# Substitutions in an antibody Fv modelled against FlgN

The surface this Fv covered on FlgN from Marichromatium was largely helical, with hydrophobic side chains lying among charged and polar ones. The structures were computed, and each sequence change was judged from a predicted interface, with nothing measured.

Target: MEHTGPFAHSLETAIALATRLEQALLDETRAIELRDPDELQRVVAGKQQLADQLEEETLRMKQWVEDTGYTFDAQGVERLLERVDPRRDLTPRWDALRGYVVRCDQLNRTNATLINRDRKRVTLSLRILRGEDPNATTYDPRGQANNGTSHSRTISRA

Starting Fv: VH: QVQLQQPGAELVKPGASVKLSCKASGYTSPLYDIHWVKQRPGRGLEWIGRIIPLFDVTAYNEKFKSKATLTVDKPSSTAYMALSSLTSADSAVYYCARGGLFGRPGEVYWGQGTTLTVSS VL: QAVVTQESALTTSPGETVTLTCRSSTGAVTISNYANWVQEKPDHLFTGLIGGTSNRQPGVPARFSGSLIGDKAALTITGGQTEDEAIYFCALAGLLGWVFGGGTKLTVL

Folding the sequences together gives this model.
Amino acid sequence: MEHTGPFAHSLETAIALATRLEQALLDETRAIELRDPDELQRVVAGKQQLADQLEEETLRMKQWVEDTGYTFDAQGVERLLERVDPRRDLTPRWDALRGYVVRCDQLNRTNATLINRDRKRVTLSLRILRGEDPNATTYDPRGQANNGTSHSRTISRA
Amino acid sequence: QVQLQQPGAELVKPGASVKLSCKASGYTSPLYDIHWVKQRPGRGLEWIGRIIPLFDVTAYNEKFKSKATLTVDKPSSTAYMALSSLTSADSAVYYCARGGLFGRPGEVYWGQGTTLTVSS
Amino acid sequence: QAVVTQESALTTSPGETVTLTCRSSTGAVTISNYANWVQEKPDHLFTGLIGGTSNRQPGVPARFSGSLIGDKAALTITGGQTEDEAIYFCALAGLLGWVFGGGTKLTVL
Repeated sequence: MEHTGPFAHSLETAIALATRLEQALLDETRAIELRDPDELQRVVAGKQQLADQLEEETLRMKQWVEDTGYTFDAQGVERLLERVDPRRDLTPRWDALRGYVVRCDQLNRTNATLINRDRKRVTLSLRILRGEDPNATTYDPRGQANNGTSHSRTISRA
Repeated sequence: QVQLQQPGAELVKPGASVKLSCKASGYTSPLYDIHWVKQRPGRGLEWIGRIIPLFDVTAYNEKFKSKATLTVDKPSSTAYMALSSLTSADSAVYYCARGGLFGRPGEVYWGQGTTLTVSS
Repeated sequence: QAVVTQESALTTSPGETVTLTCRSSTGAVTISNYANWVQEKPDHLFTGLIGGTSNRQPGVPARFSGSLIGDKAALTITGGQTEDEAIYFCALAGLLGWVFGGGTKLTVL
């Protein structure tokens, strides 16, 4: 019978890392909404560390699975677990890891949407407060329209 | 060292479909993104979509959702992009690129590109 | 949709420092845009240089560095070499995935 202890350990570690990554993505959502650049820096650095660790754990799982002669993909792991995990102790954990990855992907895409929408709304609000025509494209000599605010040369050099 | 191998050229007729390949080699984590990018002269680079091969998680540029389908053959470490209903506008160089999960800063590896020519 | 803007062309000399910039139409570029810099040499030879704003890819010479300067992502080549003559693309994470700039043609004279 195949010894599944190392795989089970790596799988539990990967699930814990993916759970922490999900939380980091939720923290990023909050930092975006609060417009907190220091928190964004901290969250992005933490996401990088968690993603690196998760990749390392999945490499360990891949090596173990392939050493048994199965492919490390959804079908290969499923076939291996049917053979070596008859009580289905590990199968729900593997499915959980997939679920966390799907949720993390969805959160990551949502954060990109929030950044784009929030910036546009702030720009329009500032133009209205300054008395600018919200339908007019404000010329920026250095390029295309950028938020309707012309950066003074003095501000750019500060 | 990760390397991405793509065929150099494909010639197809309008209305046909094609399946472009991107074979990864070298040891790496199995948890990564494969991105696909289109390059036409004067049009710059356009992101088509990406796939997370381990779990078949895909995301597409809306412009390409009805044109491109991303898949992977995990035993061969080969990603595929199928392009359907080909027209001359689909003539371009198509790159695959490997990135880190969820836009993780780090290693990005590019394939050499496949030149697709759609001509009658 | 976001528009990513780069200088169309820059000229430098061997040994000089040059900085390429990358700006977004949707606002200031931040670390959450995960700026990437890619070098294209003749015959479509693409090499990733910088990922995630400032992380140099393996094997990329130390003269290449990435940063945020003001509201922009920046690629700085310190002590440029003749082989650095290339087109440099910036890619930012956007609503649909990567959004590419038009590329900067760097000439080294």

Numbering runs sequentially along each chain, without an antibody numbering scheme. Binder residues carry VH or VL, and unprefixed residues belong to FlgN. Each mutant was built on and compared with the template, the best design up to that point.

## VH Arg104Ser + VL Asn33Ala

The predicted outcome of this pair for engagement of FlgN was essentially no change, and the template stayed. In CDR-H3, VH Arg104 had lain against Gln48 and Ala51 and formed salt bridges with Asp52 and Glu55, whereas serine only grazed Gln48 and Ala51. VL 33, in CDR-L1, made no steady contact in either form. The salt bridges appeared dispensable, perhaps because exposed ion pairs barely repay their desolvation.

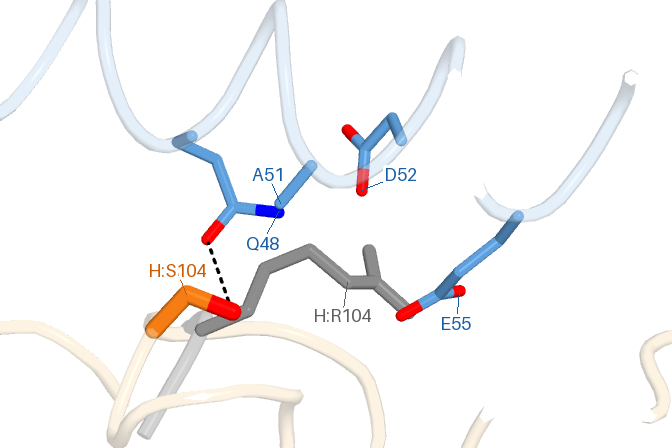
VH Arg104Ser beside Gln48, Ala51, Asp52 and Glu55, with the old side chain gray, the new one orange and target residues blue. Throughout, dashed lines are the polar contacts of just the one model drawn; the description keeps to bonds found in a majority of the models.

## VH Leu31Thr + VL Thr30Gln

Under these substitutions, predicted affinity moved downward. VH Leu31 in CDR-H1 had packed against Leu54 and Thr58, but the shorter threonine reached only Thr58. VL Gln30 found a new contact with Ile115, while VL Ser32 lost its hydrogen bond to Glu28. Giving up the leucine-to-leucine packing was a plausible cost, though either substitution could have been responsible.

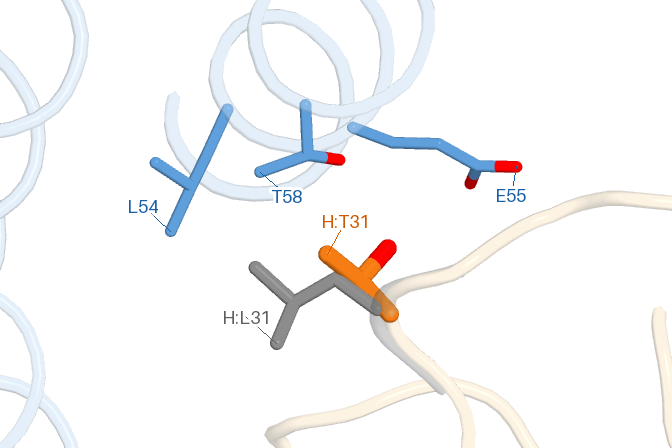
VH Leu31Thr with Leu54, Glu55 and Thr58.

## VH Ser29Met + VH Pro30Ala

Compared with the template, this mutant showed a large loss of predicted affinity. VH Ser29 had hydrogen-bonded to Thr58 and the Glu55 backbone, while VH Pro30 rested on Thr58, Leu59, Lys62 and Phe72. Methionine has no hydroxyl, and alanine lacks the ring that stiffens the loop. The mutant could not be placed reliably, so its contacts were unknown.

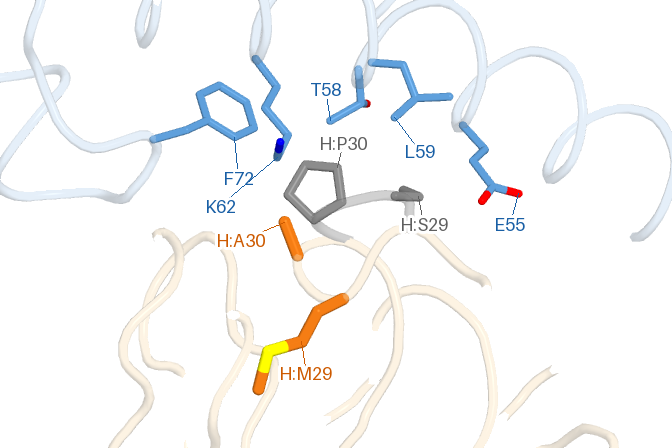
VH Ser29Met and VH Pro30Ala with Glu55, Thr58, Leu59, Lys62 and Phe72.

## VH Leu31Glu + VL Gly94Ser

Relative to the template, this pair greatly weakened the predicted association. Again no trustworthy complex emerged. Glutamate would bring a charge to the spot where VH Leu31 had covered Leu54 and Thr58, near the acidic Glu55, which seemed a poor match. VL Gly94 in CDR-L3 had only brushed Ala112, but a backbone effect of replacing it could not be excluded.

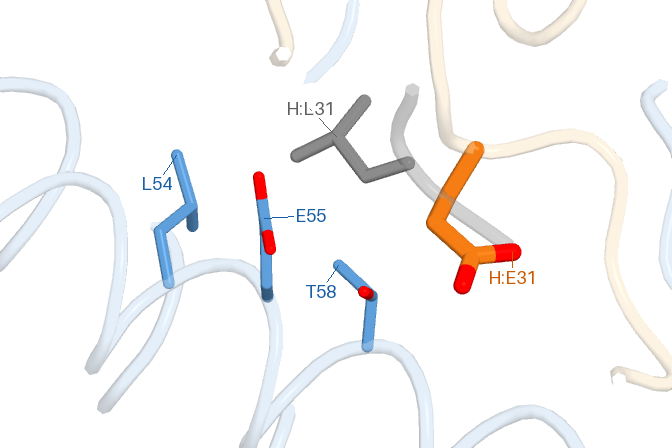
VH Leu31Glu laid onto the template's pose, with Leu54, Glu55 and Thr58.

## VH Arg104Ser + VH Pro105Thr

The Fv bearing this pair was predicted to engage FlgN more tightly, and it became the template. VH Ser104 again gave up the salt bridges, and VH Thr105 skimmed Gln48, Asp52 and Glu55 where proline had packed on Gln48. The Fv shifted, gaining a backbone hydrogen bond between VH Leu54 and Ala74 and a hydrogen bond from VL Tyr34 to Asn108. Since the serine had brought no gain with its earlier partner, removing the proline may have let CDR-H3 settle differently.

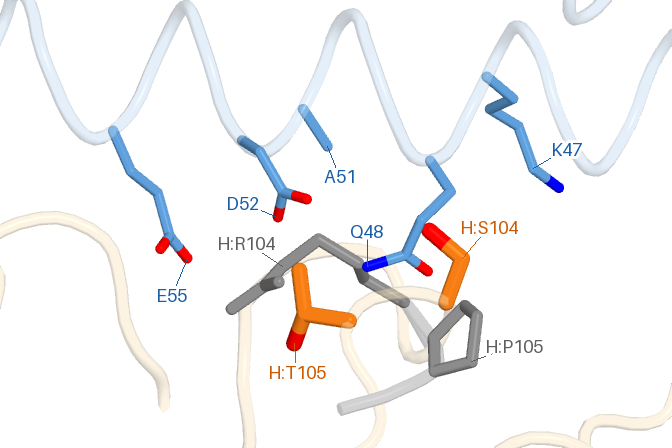
VH Arg104Ser and VH Pro105Thr with Lys47, Gln48, Ala51, Asp52 and Glu55.

## VH Phe102Ile + VL Ser32Arg

The computed outcome here was a large loss. VH Phe102 in CDR-H3 had packed on Leu21, Cys104, Asp105 and Asn108; in the shifted pose, isoleucine kept only Leu21 and Cys104. VL Arg32 replaced the serine's hydrogen bond to Glu28 with a salt bridge and reached Leu40, Asn108 and Ala112, but came close to the like-charged Lys47. The added contacts may have been outweighed by repulsion, crowding or the missing aromatic ring.

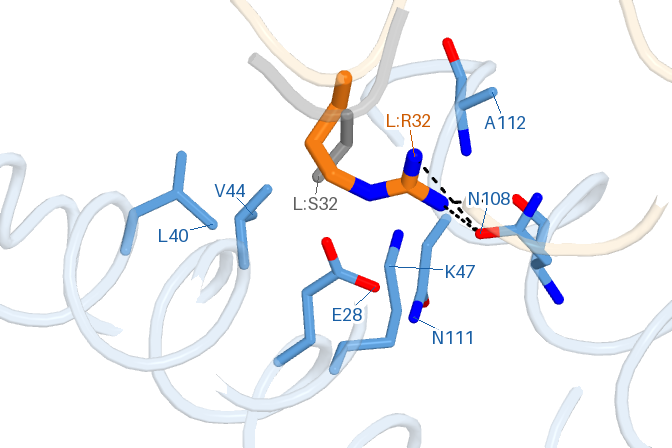
VL Ser32Arg with Glu28, Leu40, Lys47, Asn108 and Ala112.

## VH Phe102His + VL Ile31Leu

With this pair, modelled affinity fell. The pose moved, and VH His102 retained only Cys104 from the phenylalanine's contacts. In CDR-L1, VL Leu31 kept Gln41 and Val44 but lost the isoleucine's contact with Leu40. Both substitutions thinned hydrophobic packing, and a smaller, polar ring probably suited the Leu21 patch less well.

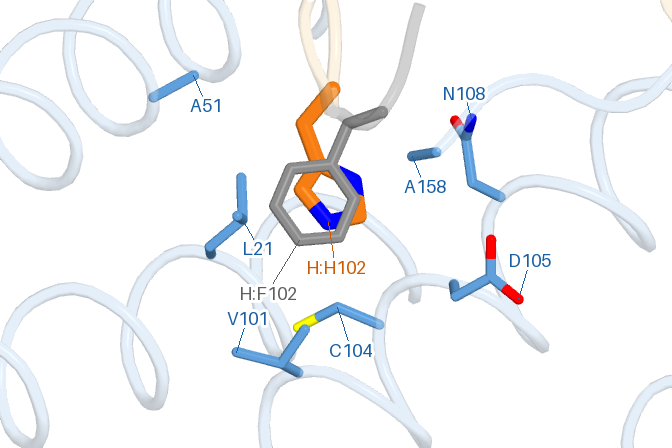
VH Phe102His with Leu21, Val101, Cys104, Asp105 and Asn108.

## VH Gly103Asn + VL Asn33His

Against the template, this mutant showed a gain in predicted affinity and was carried forward. VH 103 only grazed Asn108 before and after, but VL His33 packed on Ile115, which asparagine had scarcely reached. As the pose adjusted, VL Tyr34 traded Asn108 for a hydrogen bond to Glu28 and packing on Val44, and the backbone bond to Ala74 disappeared. A ring covering Ile115 was a reasonable, though unisolated, source of the gain.

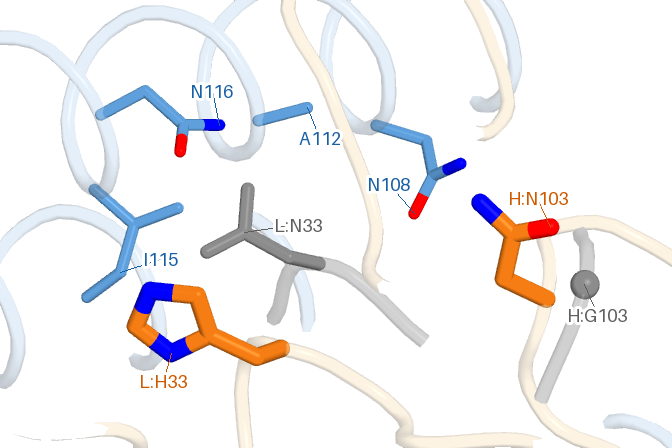
VL Asn33His and VH Gly103Asn with Asn108, Ala112, Ile115 and Asn116.

## VL Thr26Ile + VL Gly94Glu

These substitutions weakened the modelled association. VL Thr26 in CDR-L1 had packed on Asn116, whereas isoleucine lay against Arg119. VL Glu94 approached Arg119 without forming a salt bridge. The pose shifted and the backbone hydrogen bond from VL Ala93 to Asn116 was lost, suggesting a looser hold on that helix.

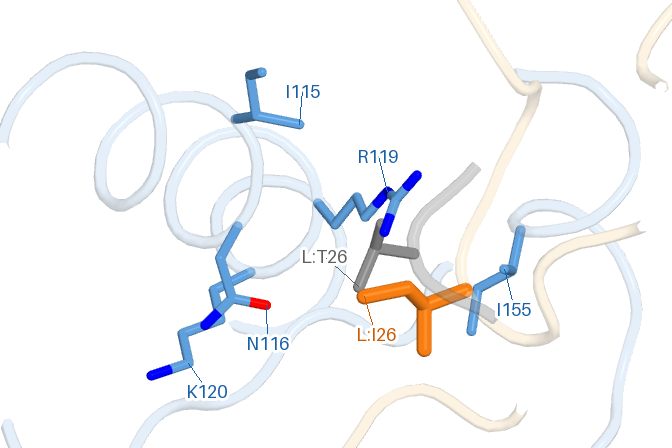
VL Thr26Ile with Ile115, Asn116 and Arg119.

## VL Ser32Gly + VL Ala93Phe

This mutant was expected to bind more tightly than the template, and replaced it. VL Gly32 surrendered the serine's hydrogen bond to Glu28 and its packing on Ile32 and Ile115. In CDR-L3, VL Phe93 kept the backbone bond to Asn116 and added packing on Asn108 and Ala112. The Fv shifted, with VH Phe55 gaining contact with Leu97. The new ring probably covered helix surface that alanine could not reach, and the glycine may have made room.

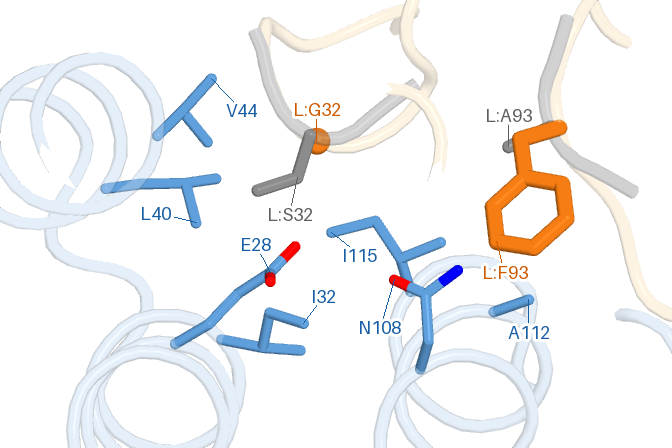
VL Ser32Gly and VL Ala93Phe with Glu28, Ile32, Asn108, Ala112 and Ile115.

## VH Leu31Val + VL His33Phe

The outcome for predicted engagement was a steep loss. In an altered pose, VH Val31 touched Glu55 and Thr58 but no longer Leu54, while VL Phe33 packed on Ile115 as histidine had. Valine, like threonine, is short and β-branched, so leucine's reach seemed to matter beyond hydrophobicity alone. A cost from the phenylalanine remained possible.

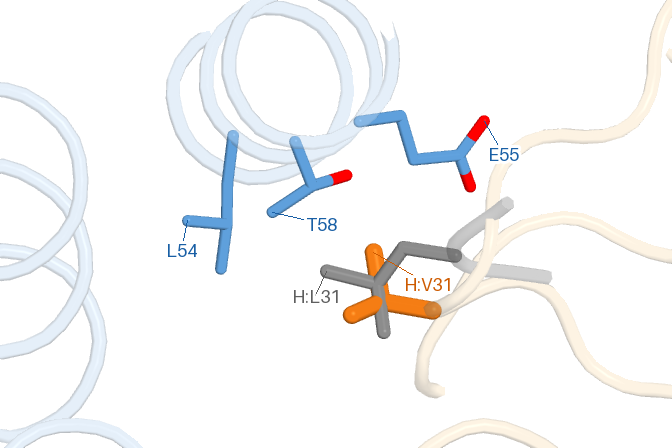
VH Leu31Val with Leu54, Glu55 and Thr58.

## VH Val57Phe + VL Ala28Gly

Under this pair, computed affinity dropped. VH 57 in CDR-H2 moved from Asp105 to Val102, and VL 28 had no steady contact either way. VH Asp33 gained a salt bridge to Arg109, but VH Phe55 lost Leu97, and VH Phe102 lost its packing on Asn108 and its backbone bond to Lys47. The bulkier side chain may have displaced these aromatic anchors.

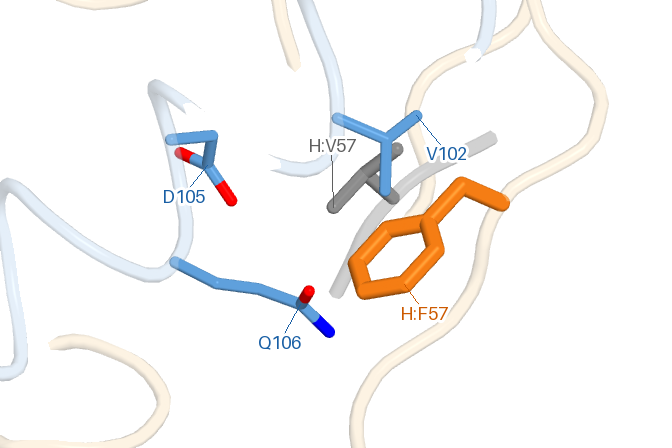
VH Val57Phe with Val102, Asp105 and Gln106.

## VL Gly27Asn + VL Tyr34Trp

In comparison to the template, this Fv lost predicted affinity. The pose shifted, and VL Asn27 packed on Asn116 where glycine had merely brushed Arg119. VL Trp34 lay against Val44, Lys47 and Gln48 but lacked the tyrosine's hydrogen bonds to Glu28 and Lys47. A hydroxyl can both donate and accept, which probably suited that oppositely charged pair better than an indole.

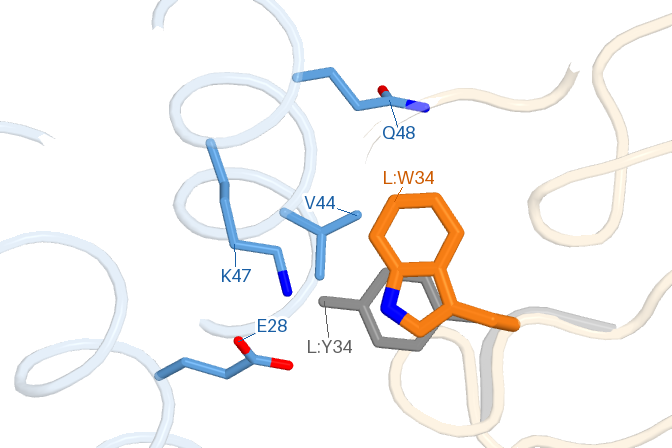
VL Tyr34Trp with Glu28, Val44, Lys47 and Gln48.

## VH Pro30Ala + VL Gly94Tyr

This pair did not appreciably alter the predicted association and was not kept. VH Ala30 held Lys62 and Phe72 but released Thr58 and Leu59. VL Tyr94 packed on Asn116, and in the shifted pose a backbone bond from VL Leu95 to Ala112 replaced that from VL Phe93 to Asn116. Gains and losses may have cancelled. Tolerance of alanine here cast suspicion on VH Ser29Met earlier, although the template had since changed.

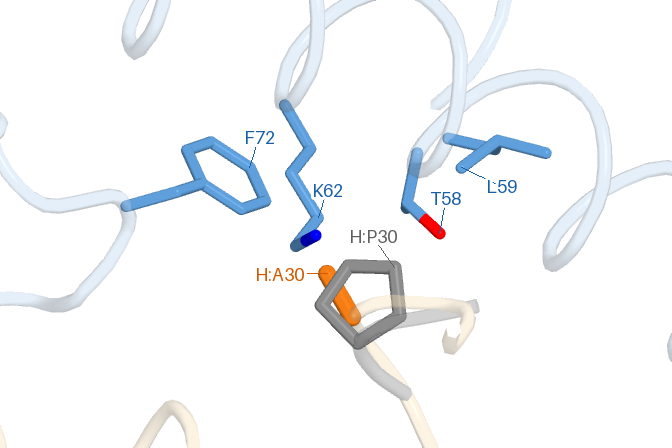
VH Pro30Ala with Thr58, Leu59, Lys62 and Phe72.

## VH Tyr27Leu + VL Ala28Ser

The Fv carrying these substitutions was modelled as binding about as tightly as the template, which was retained. Neither position, in CDR-H1 and CDR-L1 respectively, held a steady contact before or after. VH Phe102 picked up Val101 without evident benefit.

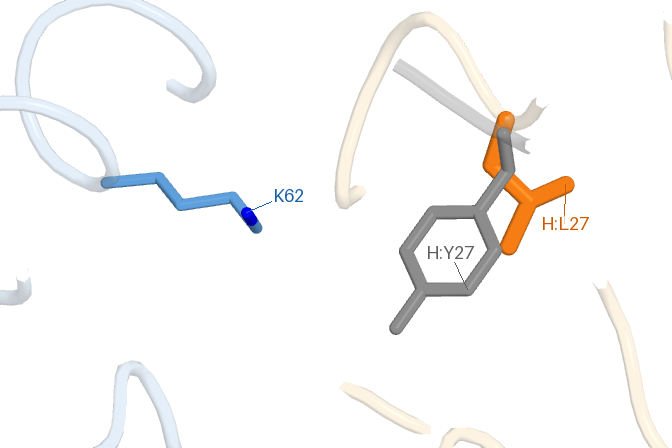
VH Tyr27Leu with Lys62.

## VH Ser104Arg + VL Gly94Asp

The predicted result was a large loss of engagement. Restoring VH Arg104 recovered the salt bridges to Asp52 and Glu55, but sacrificed the serine's packing and backbone hydrogen bond at Gln48. VL Asp94 barely reached Ala112, and the pose moved, breaking the VL Phe93 bond to Asn116. Both acidic replacements at VL 94 had accompanied a decline, so the arginine could not be blamed alone.

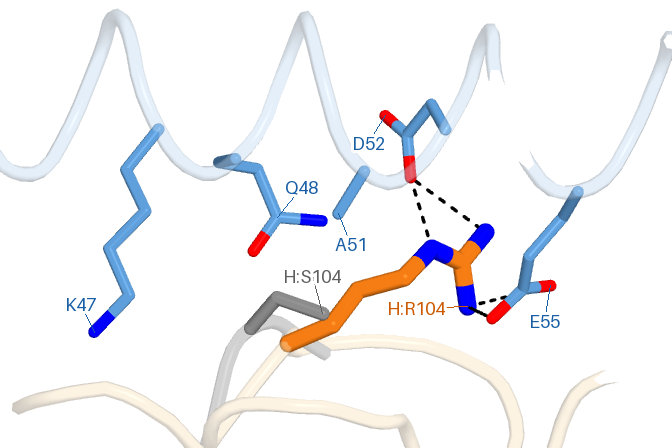
VH Ser104Arg with Lys47, Gln48, Ala51, Asp52 and Glu55.

## VH Leu54Asn + VL Gly32Lys

With these substitutions, predicted affinity fell sharply. VH Asn54 in CDR-H2 still met Phe72, though with a polar amide in place of leucine's hydrocarbon. VL Lys32 reached Ile32, but the Fv shifted, losing VL His33 packing on Ile115 and the backbone bonds to Lys47 and Asn116. As with arginine, a long cation at VL 32 may have forced its neighbours out of place.

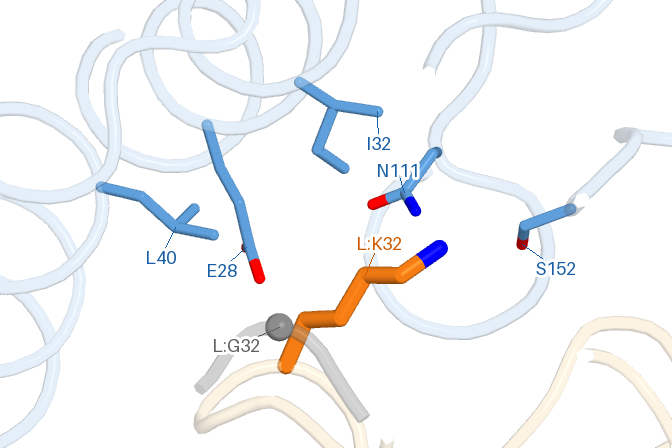
VL Gly32Lys with Glu28, Ile32, Leu40 and Asn111.

## The best design and what FlgN favored

The best design combined VH Gly103Asn + Arg104Ser + Pro105Thr with VL Ser32Gly + Asn33His + Ala93Phe. Its interface was confidently modelled, and it was predicted to bind far better than the starting Fv.

Final Fv: VH: QVQLQQPGAELVKPGASVKLSCKASGYTSPLYDIHWVKQRPGRGLEWIGRIIPLFDVTAYNEKFKSKATLTVDKPSSTAYMALSSLTSADSAVYYCARGGLFNSTGEVYWGQGTTLTVSS VL: QAVVTQESALTTSPGETVTLTCRSSTGAVTIGHYANWVQEKPDHLFTGLIGGTSNRQPGVPARFSGSLIGDKAALTITGGQTEDEAIYFCALFGLLGWVFGGGTKLTVL

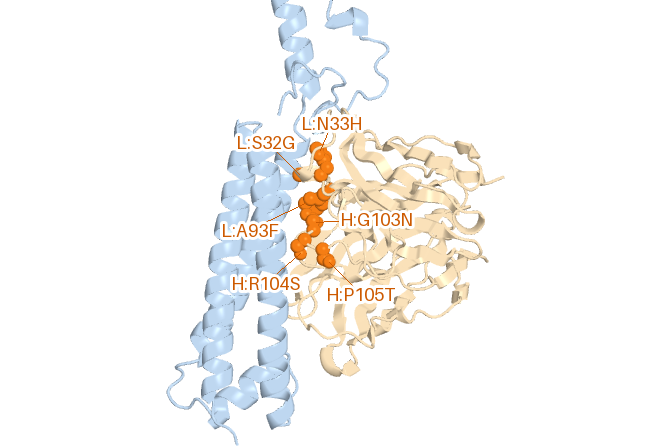
The final complex, with FlgN pale blue, the Fv pale orange and side chains differing from the start as orange spheres.

Because every mutant paired its substitutions, individual preferences remained inferences. In VH, the predictions favored phenylalanine at 102 against Leu21 and Cys104, leucine at 31 reaching Leu54, and serine at 29 bonding to the Glu55 backbone. VH Leu54 covered Phe72, while VH Phe55 on Trp94, Leu97, Arg98 and Val101, and VH Arg50 paired with Asp105, persisted without being varied. Serine and threonine suited VH 104 and 105.

In VL, they favored isoleucine at 31 against Leu40 and Val44, glycine at 32, histidine at 33 on Ile115, tyrosine at 34 bridging Glu28 and Lys47, and phenylalanine at 93 over Asn108 and Ala112.

They argued against short or charged residues at VH 31, bulk at VH 57, long cations at VL 32 and acids at VL 94. Added salt bridges never rescued a mutant; the models favored well-fitted packing and neutral hydrogen bonds along the FlgN helices.